Nanobody design against a thioesterase-like protein

This site set charged side chains of both signs beside a patch of phenylalanine, valine and proline, so a binder had to cover nonpolar surface while accommodating the neighboring charges. The target was a fluoroacetyl-CoA-specific thioesterase-like domain-containing protein from the Nitrospinae/Tectomicrobia group. Nothing was assayed: all structures and effects on binding were model predictions.

Target sequence: MGIEDIPGGAEGAYTVTVAEEHVPPHLRGTNAEVVSTPDLVRFMELACFGAIEPYLAPDFTSVGTVVHLKHLAGTPTGMRLEARARLVERDRRRFVFEAEIFDEEEKVAEGRHERFAVPRERSNEKLAGKIAKVRGRA

Starting nanobody: QVKLEESGGGLVQAGGSLRLSCAASGSTSDTLTMGWFRQAPGKEREFVADISIIFDYAYYADSVKGRFTIYRDNYKNTVYLQMNSLKPEDTAVYYCNADLLGTSEHYWGQGTQVTVSS

Folding the sequences together gives this model.
Amino acid sequence: MGIEDIPGGAEGAYTVTVAEEHVPPHLRGTNAEVVSTPDLVRFMELACFGAIEPYLAPDFTSVGTVVHLKHLAGTPTGMRLEARARLVERDRRRFVFEAEIFDEEEKVAEGRHERFAVPRERSNEKLAGKIAKVRGRA
Amino acid sequence: QVKLEESGGGLVQAGGSLRLSCAASGSTSDTLTMGWFRQAPGKEREFVADISIIFDYAYYADSVKGRFTIYRDNYKNTVYLQMNSLKPEDTAVYYCNADLLGTSEHYWGQGTQVTVSS
């Protein structure tokens, strides 16, 4: 089996301080520099990844499949964010998470994310073809 | 909205082979996995094998590894289960199953009987 005993309700977290690189380009240099929605999605994904990755067999990892996130409030540069994820459903190699993101004052995002456990090394003919096409440019 | 149509079950002597087929129709673009479960009389339904449609890999229960092979047609929404070296313990109703992205709904075929005689 590629799956270890994963506790019901497994939890993960990811903490980051908002930096200029997290600000959408159209807000840089304004008085409204806040973290972008795509970066909040990435932070949620990292928290969900962390919830289960330590429990997977060494030859397995997880990849994201579904992302749903509501961006509820802005967070300025310099403020800390914490993404918190909890495993709420597991079906074989499919994992479903609920997640919330807080800054130092309030909840700023909430979402739901799905991940699927996959072998780290696998044959993938479709991907190999795409790689060959790209490498054939020159 | 996915419909699964199974075929290929039957009666076979121990040591023999069968191939099951499962054709999917309807809204299939979000299919994460397709595969097979089985249920023997008086037992709970158990996982046999599936193939990830998105990630293109097969996964097997330990009890069938090396004897069963799951694969799909590259151009069809059809998966096959090649069952070799069949044992009386493999006797069960075999159900095709599809699991889709973004929903908790699972889709099941009607079941096909496999009977392995000694």

Residues are numbered sequentially along each chain, not by an antibody scheme. Each design was made from the current lead, initially the starting nanobody, and changes were carried forward only where stated.

1. D50S changed a CDR2 aspartate that formed salt bridges with target R92 and R93, and S104T a CDR3 serine hydrogen-bonded to target E89. Computed against the current lead, the pair was strongly negative for binding. No reliable pose emerged. Losing the salt bridges was the likelier cause, though neither change was tested alone.

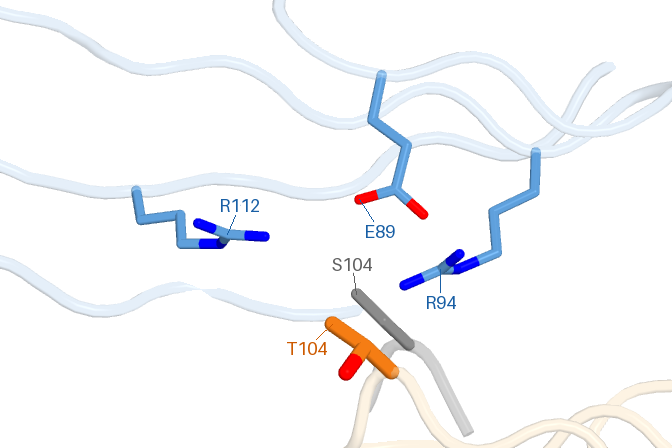
S104T overlaid on the earlier pose, with the old side chain gray, the new one orange, and target E89, R94 and R112 blue. These views use one predicted model apiece and draw its polar contacts as dashes; the text follows the consensus of the predictions, so the two can differ.

2. Y57M and Y59I replaced CDR2 tyrosines. Y57 lay against target F116, V118 and P119 and hydrogen-bonded to R93 and the A117 backbone, while Y59 touched target M1, F60 and R93. Following these changes, the binder was predicted to bind far less tightly. Its placement was uncertain, perhaps because neither replacement offered a ring or hydroxyl.

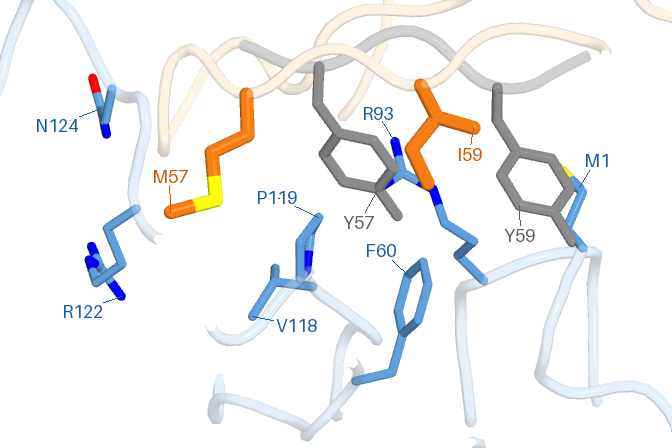
Y57M and Y59I with target F60, R93, V118 and P119.

3. S52R lengthened a CDR2 residue that grazed target F116. Relative to the current lead, it seemed in the model to strongly disfavor complex formation. No dependable pose was found; a long, charged arginine probably did not fit there.

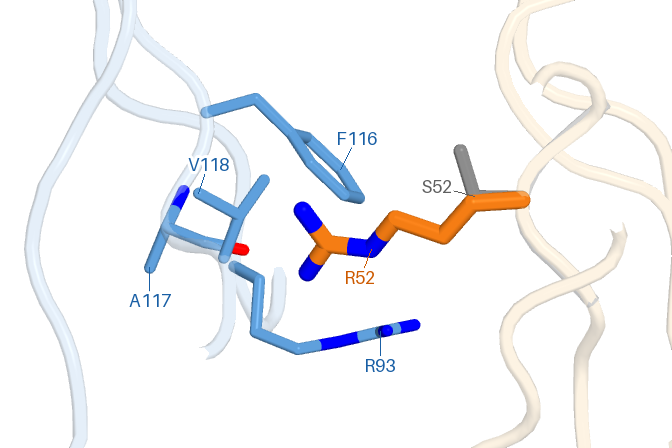
S52R overlaid on the earlier pose, with target R93 and F116.

4. Y57W enlarged the ring lying on target F116, V118 and P119, and L101R replaced a CDR3 leucine resting on target T65 and V66. The variant's predicted affinity was far lower than the current lead's. Its contacts could not be established, and either the bulkier ring or the new charge may have been responsible.

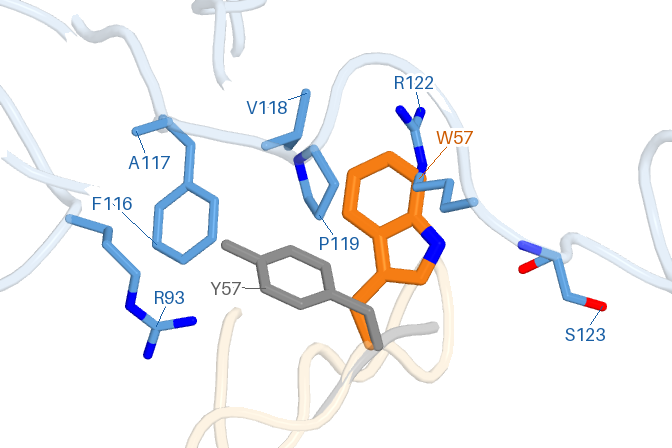
Y57W overlaid on the earlier pose, with target R93, F116, V118 and P119.

5. L32F changed a CDR1 leucine that sat against target R94 and F116. In the model, the sequence containing it bound more loosely. The phenylalanine kept target F116 but exchanged R94 for T65, and binder Y59 left target M1. Leucine probably fitted better along the arginine's hydrocarbon stem.

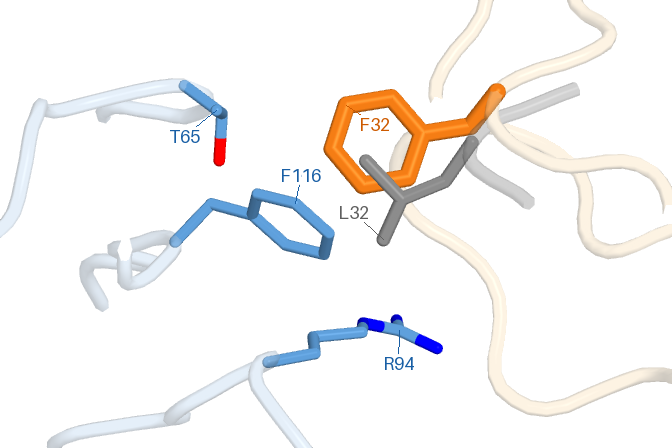
L32F with target T65, R94 and F116.

6. Y59E put an acid where tyrosine met target M1, F60 and R93, and L101N put an amide beside target T65 and V66. With these changes, the binder was expected to end up binding much worse. It could not be placed reliably, plausibly because both packing residues had become more polar.

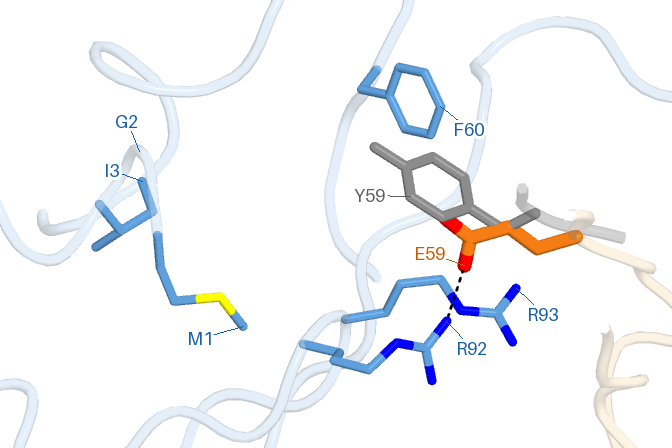
Y59E with target M1, F60, R92 and R93.

7. F55H replaced the CDR2 phenylalanine covering target V63, T65, F116 and V118, and Y59H the tyrosine beside target F60 and R93. The computed effect on binding, against the current lead, was strongly negative. The pose was unresolved. Histidine, though aromatic, may have been too small and polar at one or both positions.

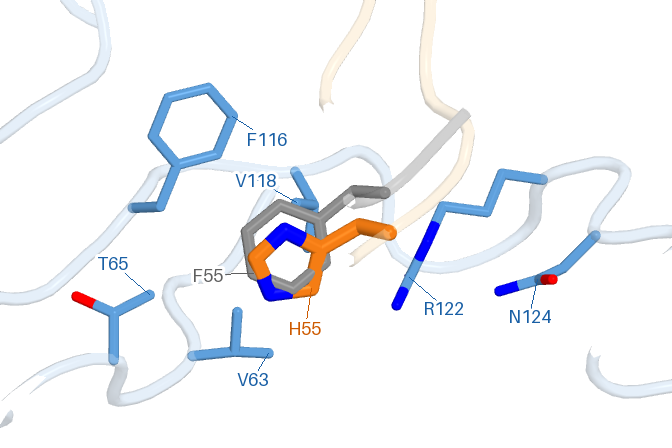
F55H with target V63, T65, F116 and V118.

8. Y59E, again replacing the ring on target F60 and R93, came with G102V in CDR3, where the glycine backbone hydrogen-bonded to target E114. After these changes, the binder was predicted to hold the target far less tightly. No trustworthy pose resulted. Both Y59E designs fared poorly, suggesting that an acid could not replace the ring, although valine could also have strained the loop.

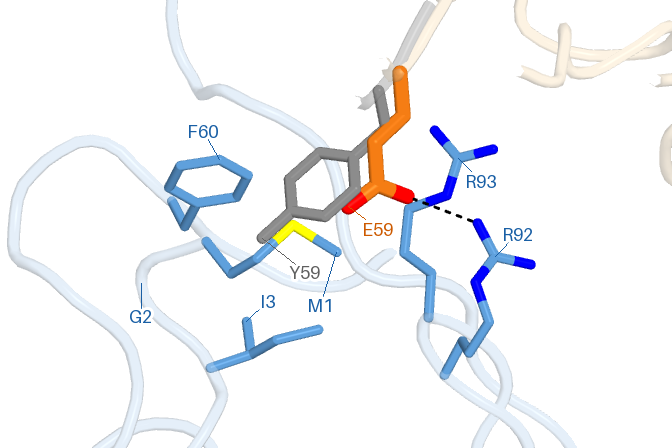
Y59E with target I3, F60, R92 and R93.

9. Y57V shortened the tyrosine that bonded to target R93 and A117 and covered F116, V118 and P119. Relative to the current lead, it appeared to disfavor the modelled complex. Valine retained only the contact with target P119, suggesting that tyrosine's reach and hydrogen bonding mattered.

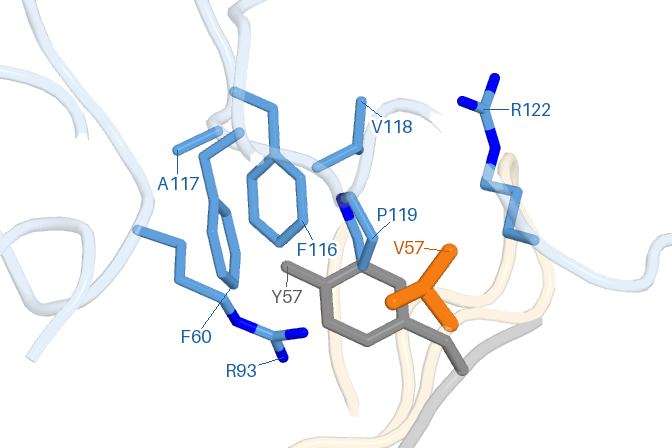
Y57V with target R93, F116, A117, V118 and P119.

10. L101F made the residue on target T65 and V66 aromatic. The variant's computed affinity was lower than the current lead's. Phenylalanine touched the same residues, while binder Y59 lost target M1. These contacts did not clearly explain the decline.

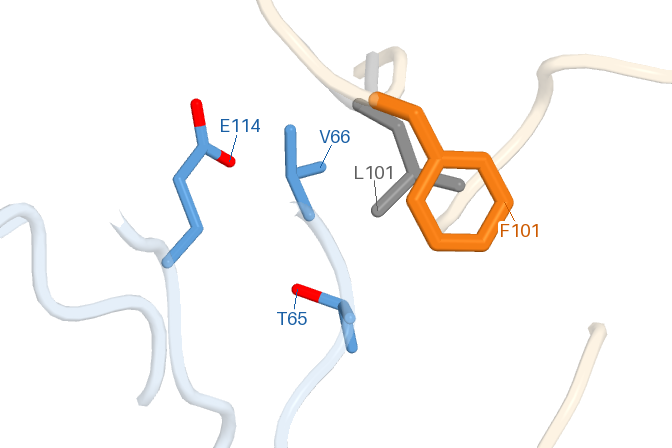
L101F with target T65, V66 and E114.

11. S29D changed a CDR1 serine with no lasting target contact, and T103S trimmed a CDR3 threonine whose backbone hydrogen-bonded to target R94. The sequence containing both was predicted to bind more tightly and became the current lead. Binder D29 still had no steady partner and S103 kept the bond, leaving the gain unexplained. Binder Y59 lost target M1 here too, so that contact seemed dispensable.

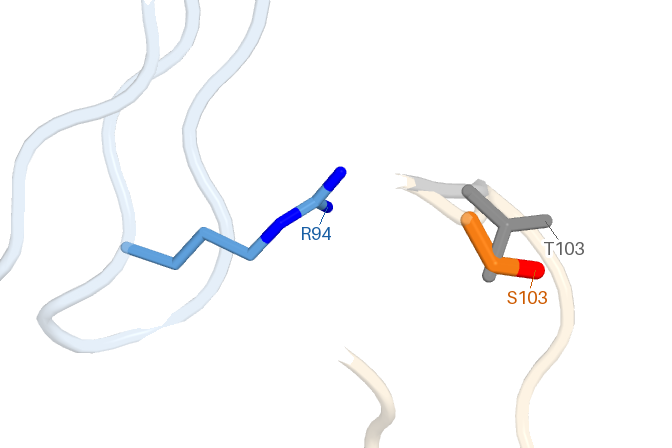
T103S with target R94.

12. D99L replaced a CDR3 aspartate lying close to the like-charged target D91. The binder ended up binding better in the model, and the change was kept. Leucine only brushed target D91, R92 and R94, while binder S52 settled against target F116 and binder Y57 reached target F60. Relief of repulsion was the likely benefit, even though the aspartate had paired with target R92 in the starting nanobody.

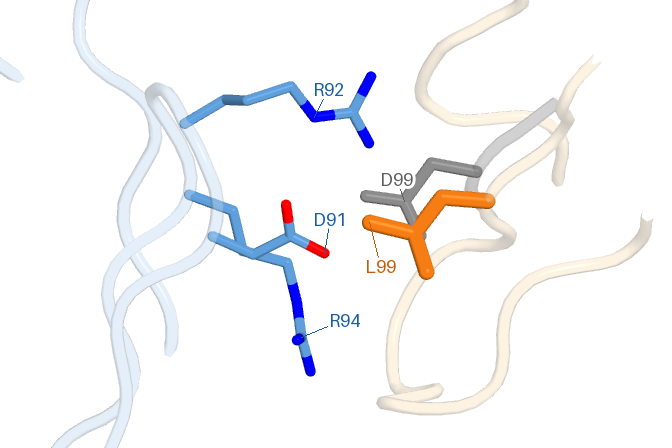
D99L with target D91, R92 and R94.

13. L32F and T33I changed CDR1, where L32 touched target R94 and F116, and T33 touched target F116 and by now hydrogen-bonded to R92. Computed against the current lead, the pair was negative for binding. Phenylalanine again traded target R94 for T65, and isoleucine kept F116 but lost the hydrogen bond. Binder Y57 and Y59 left target F60, and binder L101 left target T65, suggesting that the added bulk shifted the interface.

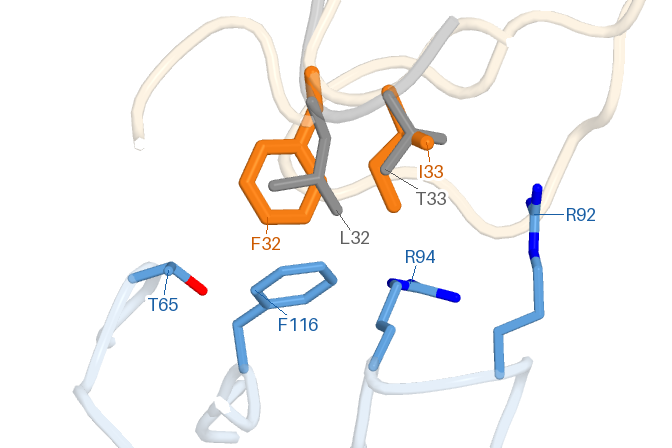
L32F and T33I with target T65, R92, R94 and F116.

14. D56T changed a CDR2 aspartate without a stable target contact, and L99K replaced the leucine skimming target D91, R92 and R94. Following these changes, the binder was expected to bind far less tightly. Threonine grazed target S123 and N124, and binder Y59 lost target F60. Lysine formed a salt bridge with target D91 but pressed against the positive R94. That repulsion may have outweighed the bridge, though D56T could have contributed.

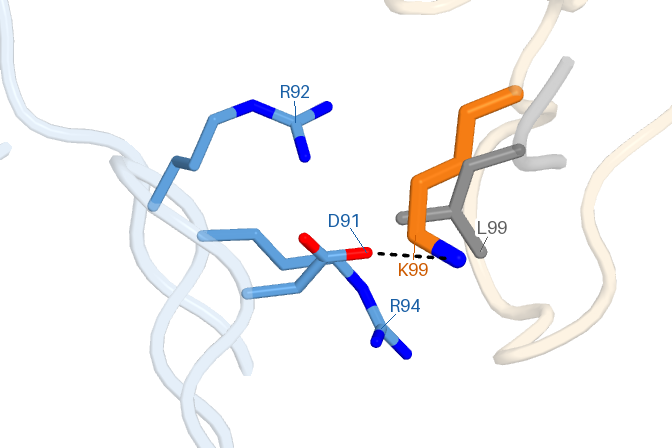
L99K with target D91, R92 and R94.

15. Y57K replaced the tyrosine spanning target F60, R93 and F116 through P119, and S103Y enlarged the serine whose backbone bonded to target R94. Relative to the current lead, they were predicted to strongly disfavor complex formation. The binding geometry was uncertain. Trading a ring for a positive charge near target R93 was a plausible cause, as was crowding at binder position 103.

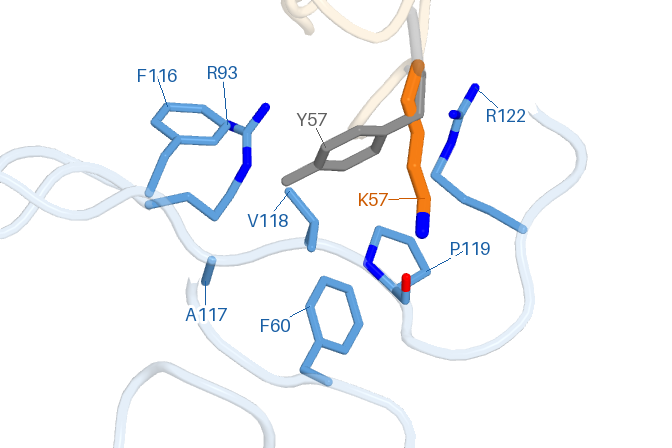
Y57K overlaid on the earlier pose, with target F60, R93, F116 and P119.

16. S52A removed a hydroxyl beside target F116, and L101I moved the branch point of the side chain on target T65 and V66. The variant's predicted affinity was higher than the current lead's, and both changes were kept. Alanine stayed against target F116, while isoleucine touched T65 and V66 only lightly. A less polar neighbor may have suited F116, but the changes were not separated.

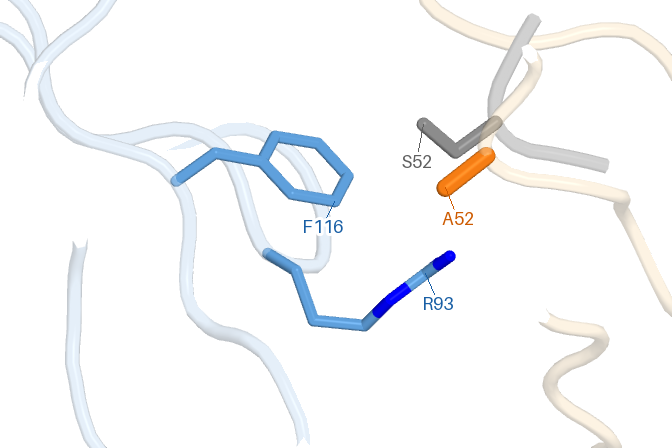
S52A with target R93 and F116.

Design 16 was the best overall, carrying S29D, S52A, D99L, L101I and T103S. It was predicted to bind far better than the starting nanobody, with a confidently modelled interface.

Final sequence: QVKLEESGGGLVQAGGSLRLSCAASGSTDDTLTMGWFRQAPGKEREFVADIAIIFDYAYYADSVKGRFTIYRDNYKNTVYLQMNSLKPEDTAVYYCNALLIGSSEHYWGQGTQVTVSS

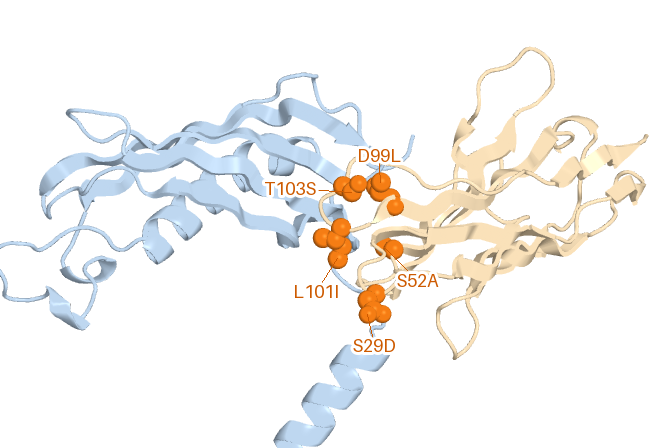
The final complex, with the target pale blue, the binder pale orange and the changed side chains as orange spheres.

The predictions favored an aromatic CDR2 over the target's nonpolar patch: binder F55 on target V63, T65, F116 and V118; binder Y57 across target F116 through P119, with hydrogen bonds to R93 and A117; and binder Y59 on target I3, F60 and R93. Target F116 was best surrounded by the binder's more compact L32, T33 and A52.

At the charged edge, the favored binder paired an acid at 50 with target R92 and R93, and laid framework F37 and F47 against R92. In CDR3, the S103 backbone bonded to target R94, S104 to target E89 and R94, and H106 to target D91. Uncharged aliphatic residues fared best at binder positions 99 and 101.

Single changes argued against phenylalanine at binder 32 or 101, arginine at 52, valine at 57 and aspartate at 99. Paired changes argued, less conclusively, against lysine at 99 and against replacing D50, F55 or Y59.